Side-chain replacements in a minibinder against thymidylate kinase

The target was thymidylate kinase from Gammaproteobacteria, represented by a sequence that may be one domain of the protein. Its binding site combined a glycine-containing loop, neighbouring strand and helix residues, and a C-terminal tail with both acidic and hydrophobic side chains.

Target sequence: MDLMHAQAEFEAGHLTGAAAEPSEKGNGWHLLFHTPTGKIEMLTDHSGHERLYHTLKQVTEVGRDIGFESIRVEEHF

Starting binder sequence: SEKEERMQAVINEFSKILFKIAEIPSEKERERAGEDFKEMFVKEVVEKGFSFDDSMMILYFVMKEVGKKYPGRREFIKKLFRATLRELKKVLGQ

The two are predicted to dock like this:
Amino acid sequence: MDLMHAQAEFEAGHLTGAAAEPSEKGNGWHLLFHTPTGKIEMLTDHSGHERLYHTLKQVTEVGRDIGFESIRVEEHF
Amino acid sequence: SEKEERMQAVINEFSKILFKIAEIPSEKERERAGEDFKEMFVKEVVEKGFSFDDSMMILYFVMKEVGKKYPGRREFIKKLFRATLRELKKVLGQ
């Protein structure tokens, strides 16, 4: 989902949390959204392409702009 | 790239260390060894000059490799990840 869609889903109460995960190449961070069904959605650009942030600070700020109080790092180890 | 090779070398080194720790049967001894891992890891990434974000990515991939090989240690790995992340924030100024 893109940023505008994520803001709407957050305001509707459809997102239970947000987390950051490194890209496969380790060259940046993805923003992921958790849902009540356990489905995980990724932040994309308007065209549906994955969105990559260079720093954890940047992805944390985007999460706060959506409405999340905090962003965790994924722990799916 | 040179940066990716440097990161991969540290991932490989610390994955091997954490594999041995994950094999320790005693929870008490394993947790003590985990504290040693945390101290060694933070020292190494600081000495090698990795940024906070690169150090976090190295740590994340170490934990992912160990969790894949030792699925029964998931809670130990998560706890150690949080503790090591906390120390990285303190030392590297997140």

The 94-residue binder faced the site mainly with helices 3 and 4. Helix 3 lay across the target segment from Glu21 to Trp29, and both helices met the target's tail, from Val73 to Phe77. All structures and binding outcomes described here were computed, and none was measured. Each variant was made from, and compared with, the best design up to that point, called the baseline.

Against the target, the Phe61Gln variant was predicted to perform worse than the baseline and was set aside. Phe61, on binder helix 3, had rested against target Pro22 and Gly26, whereas glutamine found no lasting contact. Hydrogen bonds from binder Asp53 to target Trp29 and from binder Tyr60 to target Glu21 also disappeared, suggesting that the ring helped seat the helix.

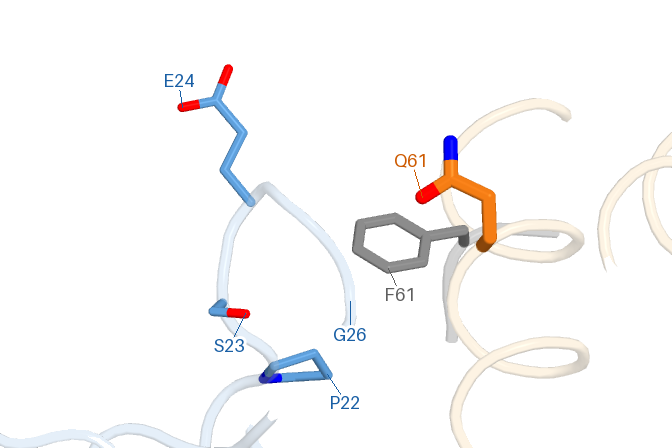
Phe61Gln is shown with the old side chain in gray, the new one in orange, and target Pro22, Ser23, Glu24 and Gly26 in blue. Dashes in these pictures mark polar contacts in a single prediction; the text counts only contacts that most of the models share.

Introduced into the binder, Glu4Gln gave a greatly improved predicted affinity, and this variant became the baseline. Glu4, on helix 1, had only grazed target Lys25, while glutamine hydrogen-bonded to its backbone. Binder Tyr60 also gained packing against target Glu74. An amide can donate a hydrogen bond where a carboxylate cannot, which may have suited the loop backbone.

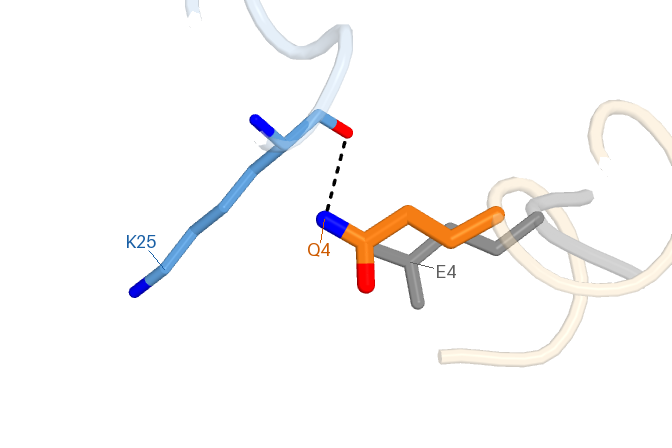
Glu4Gln is shown beside target Lys25.

With Met56Phe and Arg82Lys in place, the target was modelled as engaged far worse than by the baseline, and no reliable bound arrangement emerged. Met56, on helix 3, had lain against target Trp29, and Arg82, on helix 4, had formed a salt bridge with target Glu75. A rigid ring may have crowded the tryptophan, or the shorter lysine may have paired less well, but the two effects could not be separated.

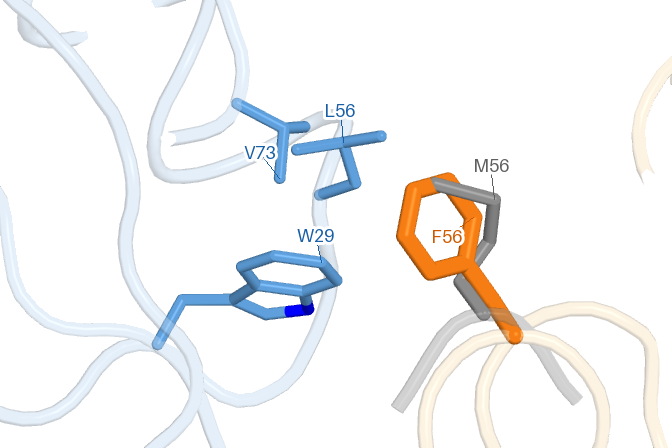
Met56Phe is shown with target Trp29, Leu56 and Val73.

The Asp36Val variant performed on par with the baseline in the predictions and was not retained. Neither aspartate nor valine at this helix 2 position made sustained contact with the target, consistent with a charge that mattered little to the interface.

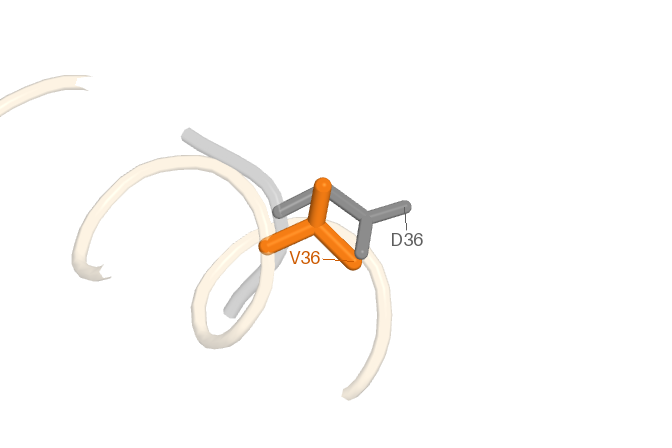
Asp36Val is shown, with no target residue near enough to draw.

Together, Glu5Arg and Met56Val improved the computed affinity, and both were carried forward. Position 5, on helix 1, had no stable target contact before or after. On helix 3, Val56 kept methionine's packing against target Trp29 and also met target Val73. The compact side chain may have fitted better, and the charge reversal may have suited the acidic target, but neither replacement was tested alone.

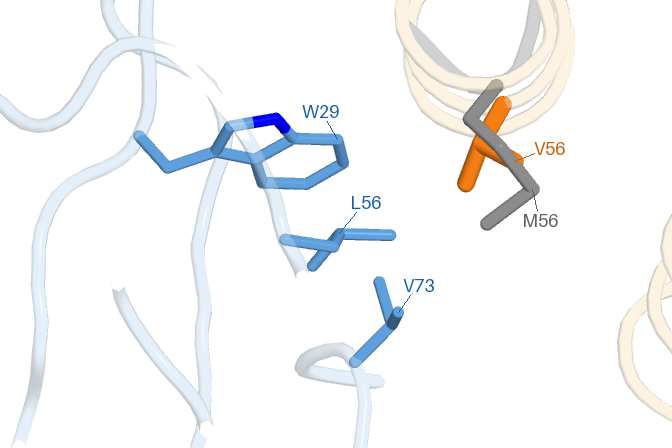
Met56Val is shown with target Trp29, Leu56 and Val73.

With Arg82His and Leu85Val on helix 4, predicted engagement of the target was worse than with the baseline. Histidine still touched and hydrogen-bonded to target Glu75, but the salt bridge was gone, as expected for a mostly neutral side chain. The shorter valine lost leucine's faint contact with target Val73. Either loss could have contributed.

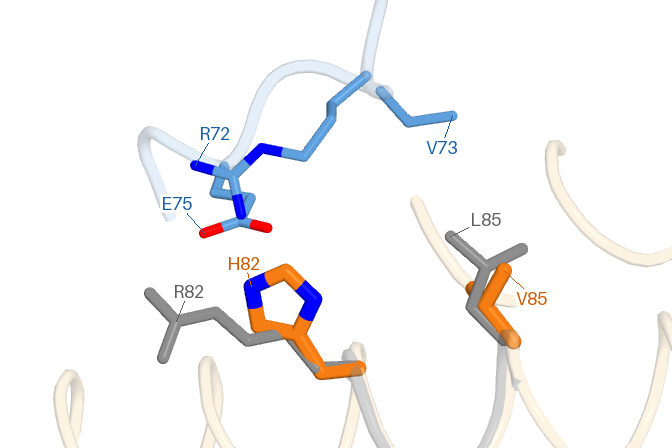
Arg82His and Leu85Val are shown with target Arg72, Val73 and Glu75.

The variant combining Ile58Ala and Leu92Tyr was predicted to perform better than the baseline and took its place. Neither position 58 on helix 3 nor position 92 on helix 4 held a persistent contact with the target in either form. The contacts therefore did not explain the gain, which could be assigned only to the pair.

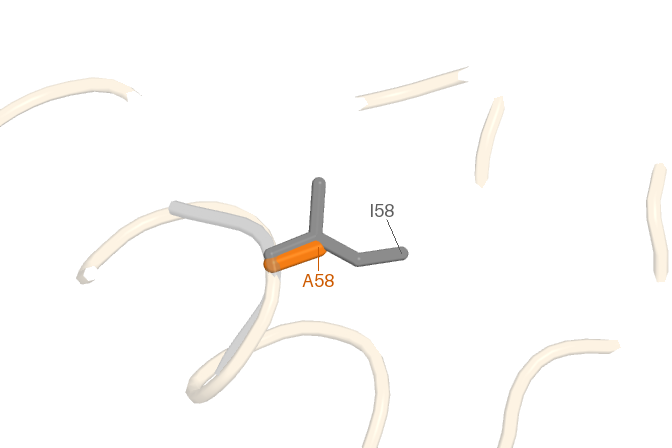
Ile58Ala is shown, with no target residue close enough to include.

Introducing Met57Arg and Leu85Gln compromised the predicted affinity. Met57, on helix 3, had nestled among target Pro22, Gly26, Gly28 and Trp29. Arginine kept Pro22, reached target Asn27 and hydrogen-bonded to the target backbone at Ser23 and Gly26, but left Gly28 and Trp29. Gln85 only brushed target Val73, against which leucine had packed in this baseline. Lost nonpolar packing plausibly outweighed the new bonds and an added contact between binder Val56 and target Leu56.

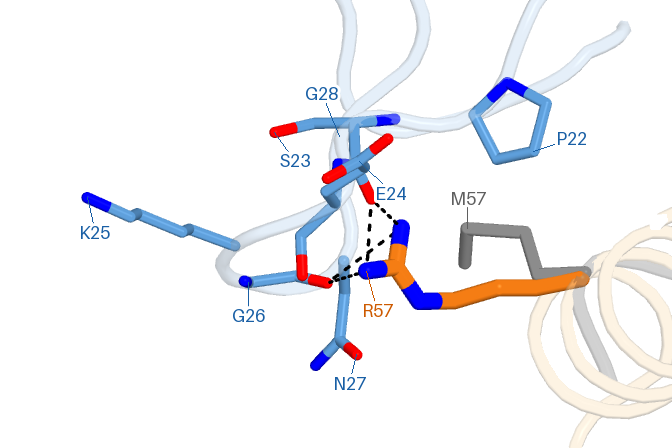
Met57Arg is shown with the target segment from Pro22 to Gly28.

With Gln4Val and Tyr60Ala in place, the binder was predicted to engage the target far worse than the baseline did. Gln4 only skimmed target Lys25 in this baseline, as did valine. Tyr60, on helix 3, had hydrogen-bonded to target Glu21 and packed against Glu21, Pro22, Glu74 and Phe77, whereas alanine scarcely reached Pro22 and Phe77. Binder Leu85 also lost its packing with target Val73. Removal of the ring spanning strand and tail seemed the likelier cause, although it was not isolated.

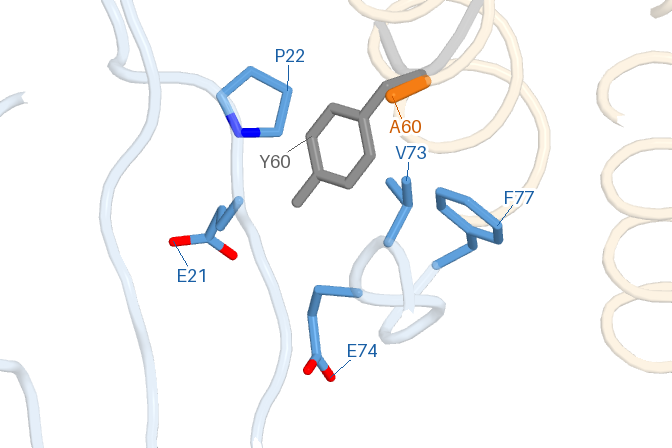
Tyr60Ala is shown with target Glu21, Pro22, Val73, Glu74 and Phe77.

The variant carrying Arg6Lys and Ile77Leu was computed to perform on par with the baseline and was not adopted. Position 6, on helix 1, remained positive and without a regular target partner. On helix 4, Leu77 touched target Phe77 more lightly than isoleucine had, while binder Lys78 gained packing against that ring, perhaps in compensation.

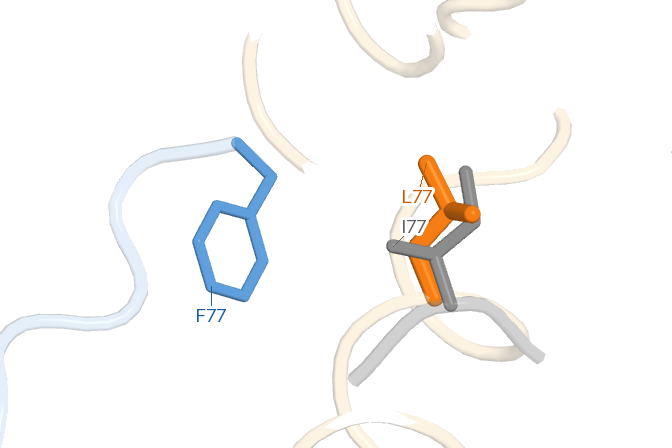
Binder Ile77Leu is shown beside target Phe77.

Introduced into helix 4, Leu85Phe left the predicted affinity about the same, and the baseline stood. Phenylalanine preserved leucine's contact with target Val73 and extended to target Leu56. There appeared to be room for a larger hydrophobic side chain, but the added contact brought no clear benefit.

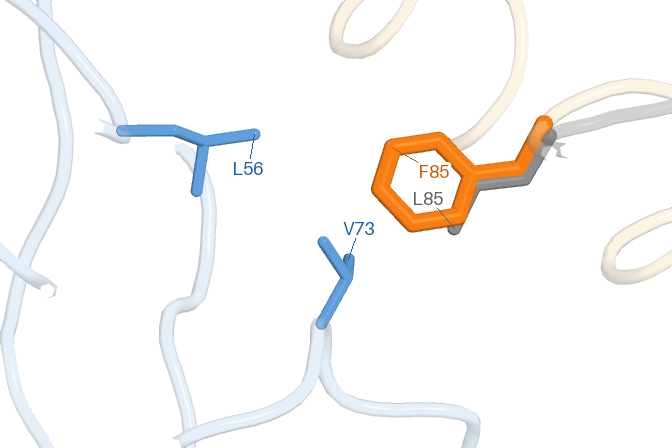
Leu85Phe is shown with target Leu56 and Val73.

With Val56Ile and Phe61Thr on helix 3, modelled engagement fell far below that of the baseline. Isoleucine lay against target Trp29 as valine had. Threonine, however, kept none of Phe61's contacts with target Pro22, Glu24 and Gly26, and binder Tyr60 lost packing with target Glu21 and Glu74. This pointed to position 61, in keeping with Phe61Gln, without excluding a cost from Val56Ile.

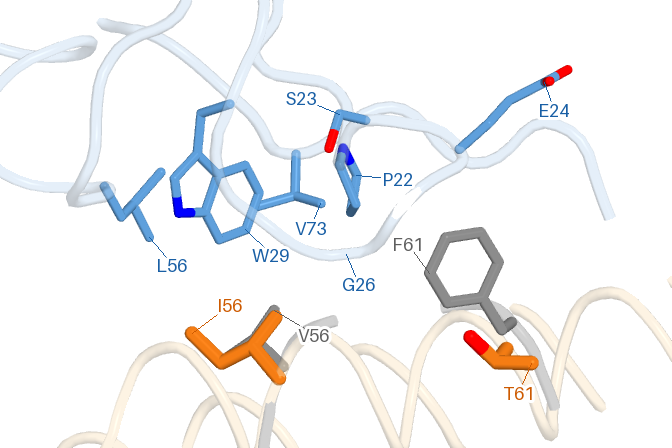
Val56Ile and Phe61Thr are shown with target residues including Pro22, Glu24, Gly26 and Trp29.

Against the target, the variant with Asp53Trp and Met63Ala was predicted to perform far worse than the baseline, and it could not be placed on the site with confidence. Asp53 had contacted target Thr55 and hydrogen-bonded to target Trp29 and the Leu56 backbone, while Met63, further along helix 3, had leaned on target Phe77. Bulky tryptophan cannot accept hydrogen bonds as aspartate does, and alanine lacks methionine's reach, so either replacement could have been responsible.

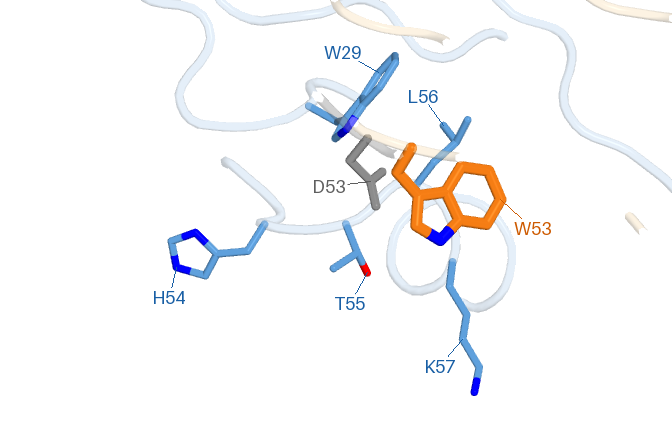
Asp53Trp is shown with target Trp29, His54, Thr55, Leu56 and Lys57.

On its own, Ile77Leu roughly conserved the computed affinity and was not kept. Contact with target Phe77 again became marginal while binder Lys78 packed against the ring, and binder Leu85 lost its packing with target Val73. The exact branching of this helix 4 side chain appeared to matter little.

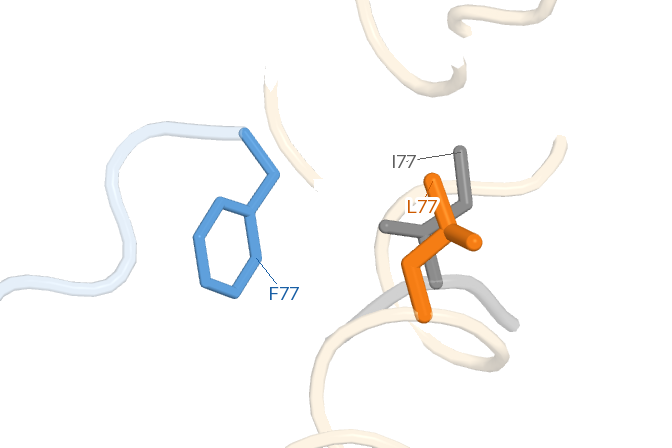
The binder's Ile77Leu replacement is shown with target Phe77.

With Met57Arg alone in place, the target was engaged far worse than by the baseline in the predictions. Arginine retained contact with target Pro22 and hydrogen-bonded to the Ser23 and Gly26 backbone, but gave up methionine's packing against Gly26, Gly28 and Trp29. Polar bonds apparently could not make up for a close nonpolar fit. The contacts did not clearly explain why the penalty had been smaller alongside Leu85Gln.

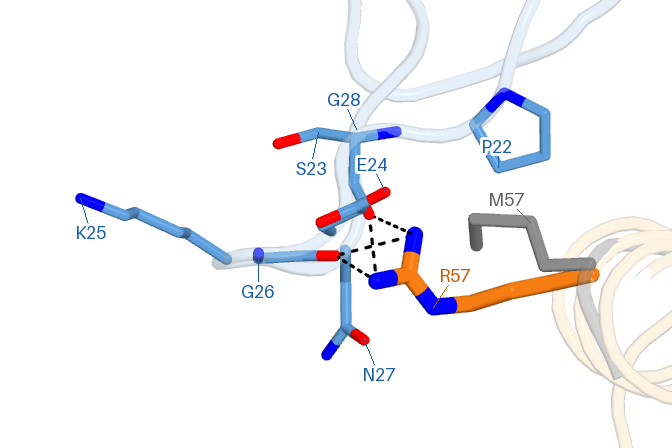
Met57Arg is shown beside target residues Pro22 through Gly28.

The variant pairing Phe61Arg with Arg82Gln was predicted to perform far worse than the baseline. Arg61 exchanged the ring's packing for a hydrogen bond to the backbone of target Ser23, and Gln82 hydrogen-bonded to target Glu75 without a salt bridge. Elsewhere, binder Phe52 and Tyr60 lost packing with target Leu56 and Glu21, respectively, and binder Asp53 lost its bond to target Trp29. New contacts from binder Val56 to target Leu56 and from Tyr60 to target Val73 suggested that helix 3 had shifted.

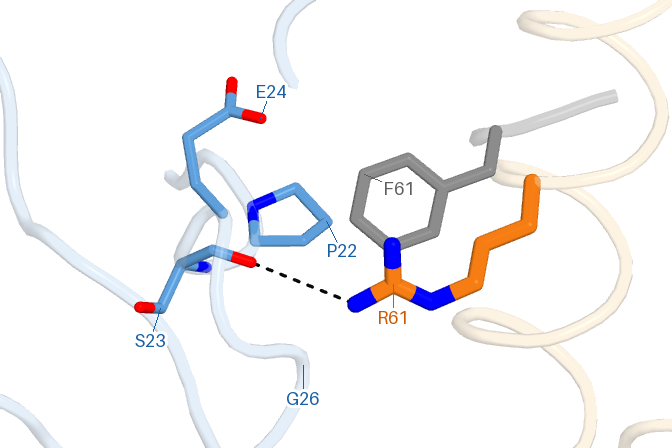
Phe61Arg is shown with target Pro22, Ser23, Glu24 and Gly26.

Introduced into the binder, Arg82Asp lowered the expected affinity. The salt bridge from helix 4 to target Glu75 gave way to two negative charges lying close together, and binder Tyr60 lost packing with target Glu74. Taken with the histidine and glutamine variants, this supported a role for charge pairing at position 82.

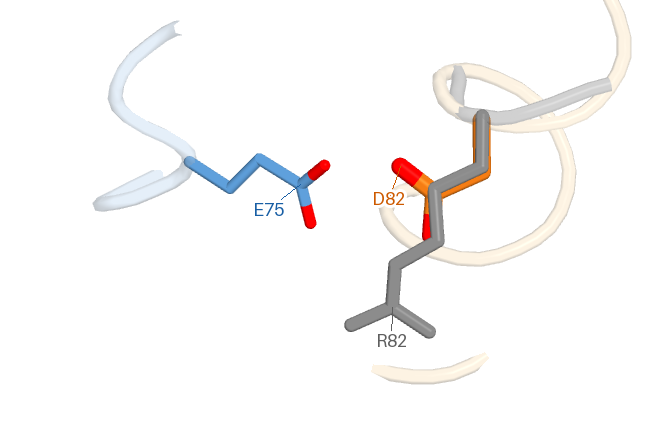
Arg82Asp is shown beside target Glu75.

With Phe61Ile in place, predicted engagement was far worse than with the baseline. Where phenylalanine had packed against target Pro22, Glu24 and Gly26, isoleucine made only glancing contact with Ser23, Glu24 and Gly26. Hydrophobicity alone thus seemed insufficient, and the loop probably favored the reach and flat face of the ring.

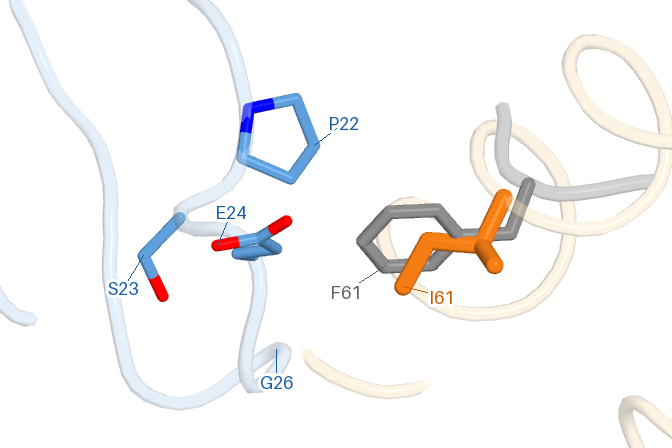
Phe61Ile is shown with target Pro22, Ser23, Glu24 and Gly26.

The best design overall carried Glu4Gln, Glu5Arg, Met56Val, Ile58Ala and Leu92Tyr. It was predicted to bind far better than the starting design, and its interface was modelled with confidence.

Final binder sequence: SEKQRRMQAVINEFSKILFKIAEIPSEKERERAGEDFKEMFVKEVVEKGFSFDDSVMALYFVMKEVGKKYPGRREFIKKLFRATLRELKKVYGQ

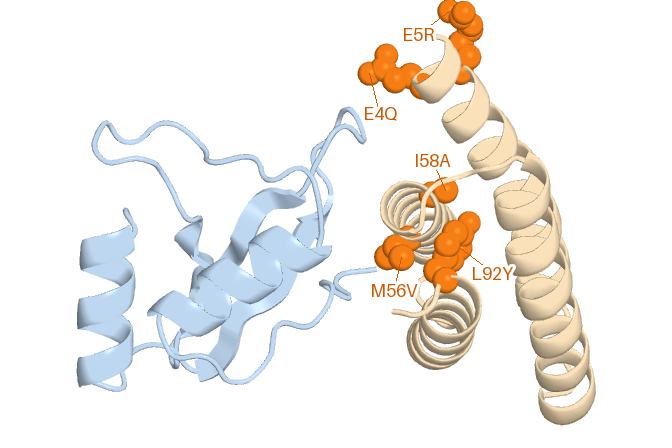
The final complex is shown with the target in pale blue, the binder in pale orange, and side chains that differ from the start as orange spheres.

For this target, the predictions favored an interface centred on binder helix 3. They preferred phenylalanine at position 61 against the target loop, nonpolar methionine at 57 between target Pro22 and Trp29, and tyrosine at 60 bridging target Glu21 and the tail. Asp53 supplied hydrogen bonds, compact Val56 met target Trp29, and Met63 met target Phe77, although these three positions and Tyr60 were varied only in paired replacements. On helix 4, the predictions favored positive Arg82 opposite target Glu75 and tolerated the alternative hydrophobic residues Leu77 and Phe85. Binder Phe52, Arg74 and Phe81 also lined the final interface but were never varied. On helix 1, glutamine was strongly preferred to glutamate at position 4, though its hydrogen bond did not persist in later models.

The predictions disfavored polar or branched substitutes for Phe61, arginine at 57 and a negative charge at 82. With less certainty, they also disfavored bulky aromatics at 53 or 56 and alanine at 60 or 63. Around the target loop, they rewarded keeping the close packing of Met57 and Phe61 over trading it for new hydrogen bonds.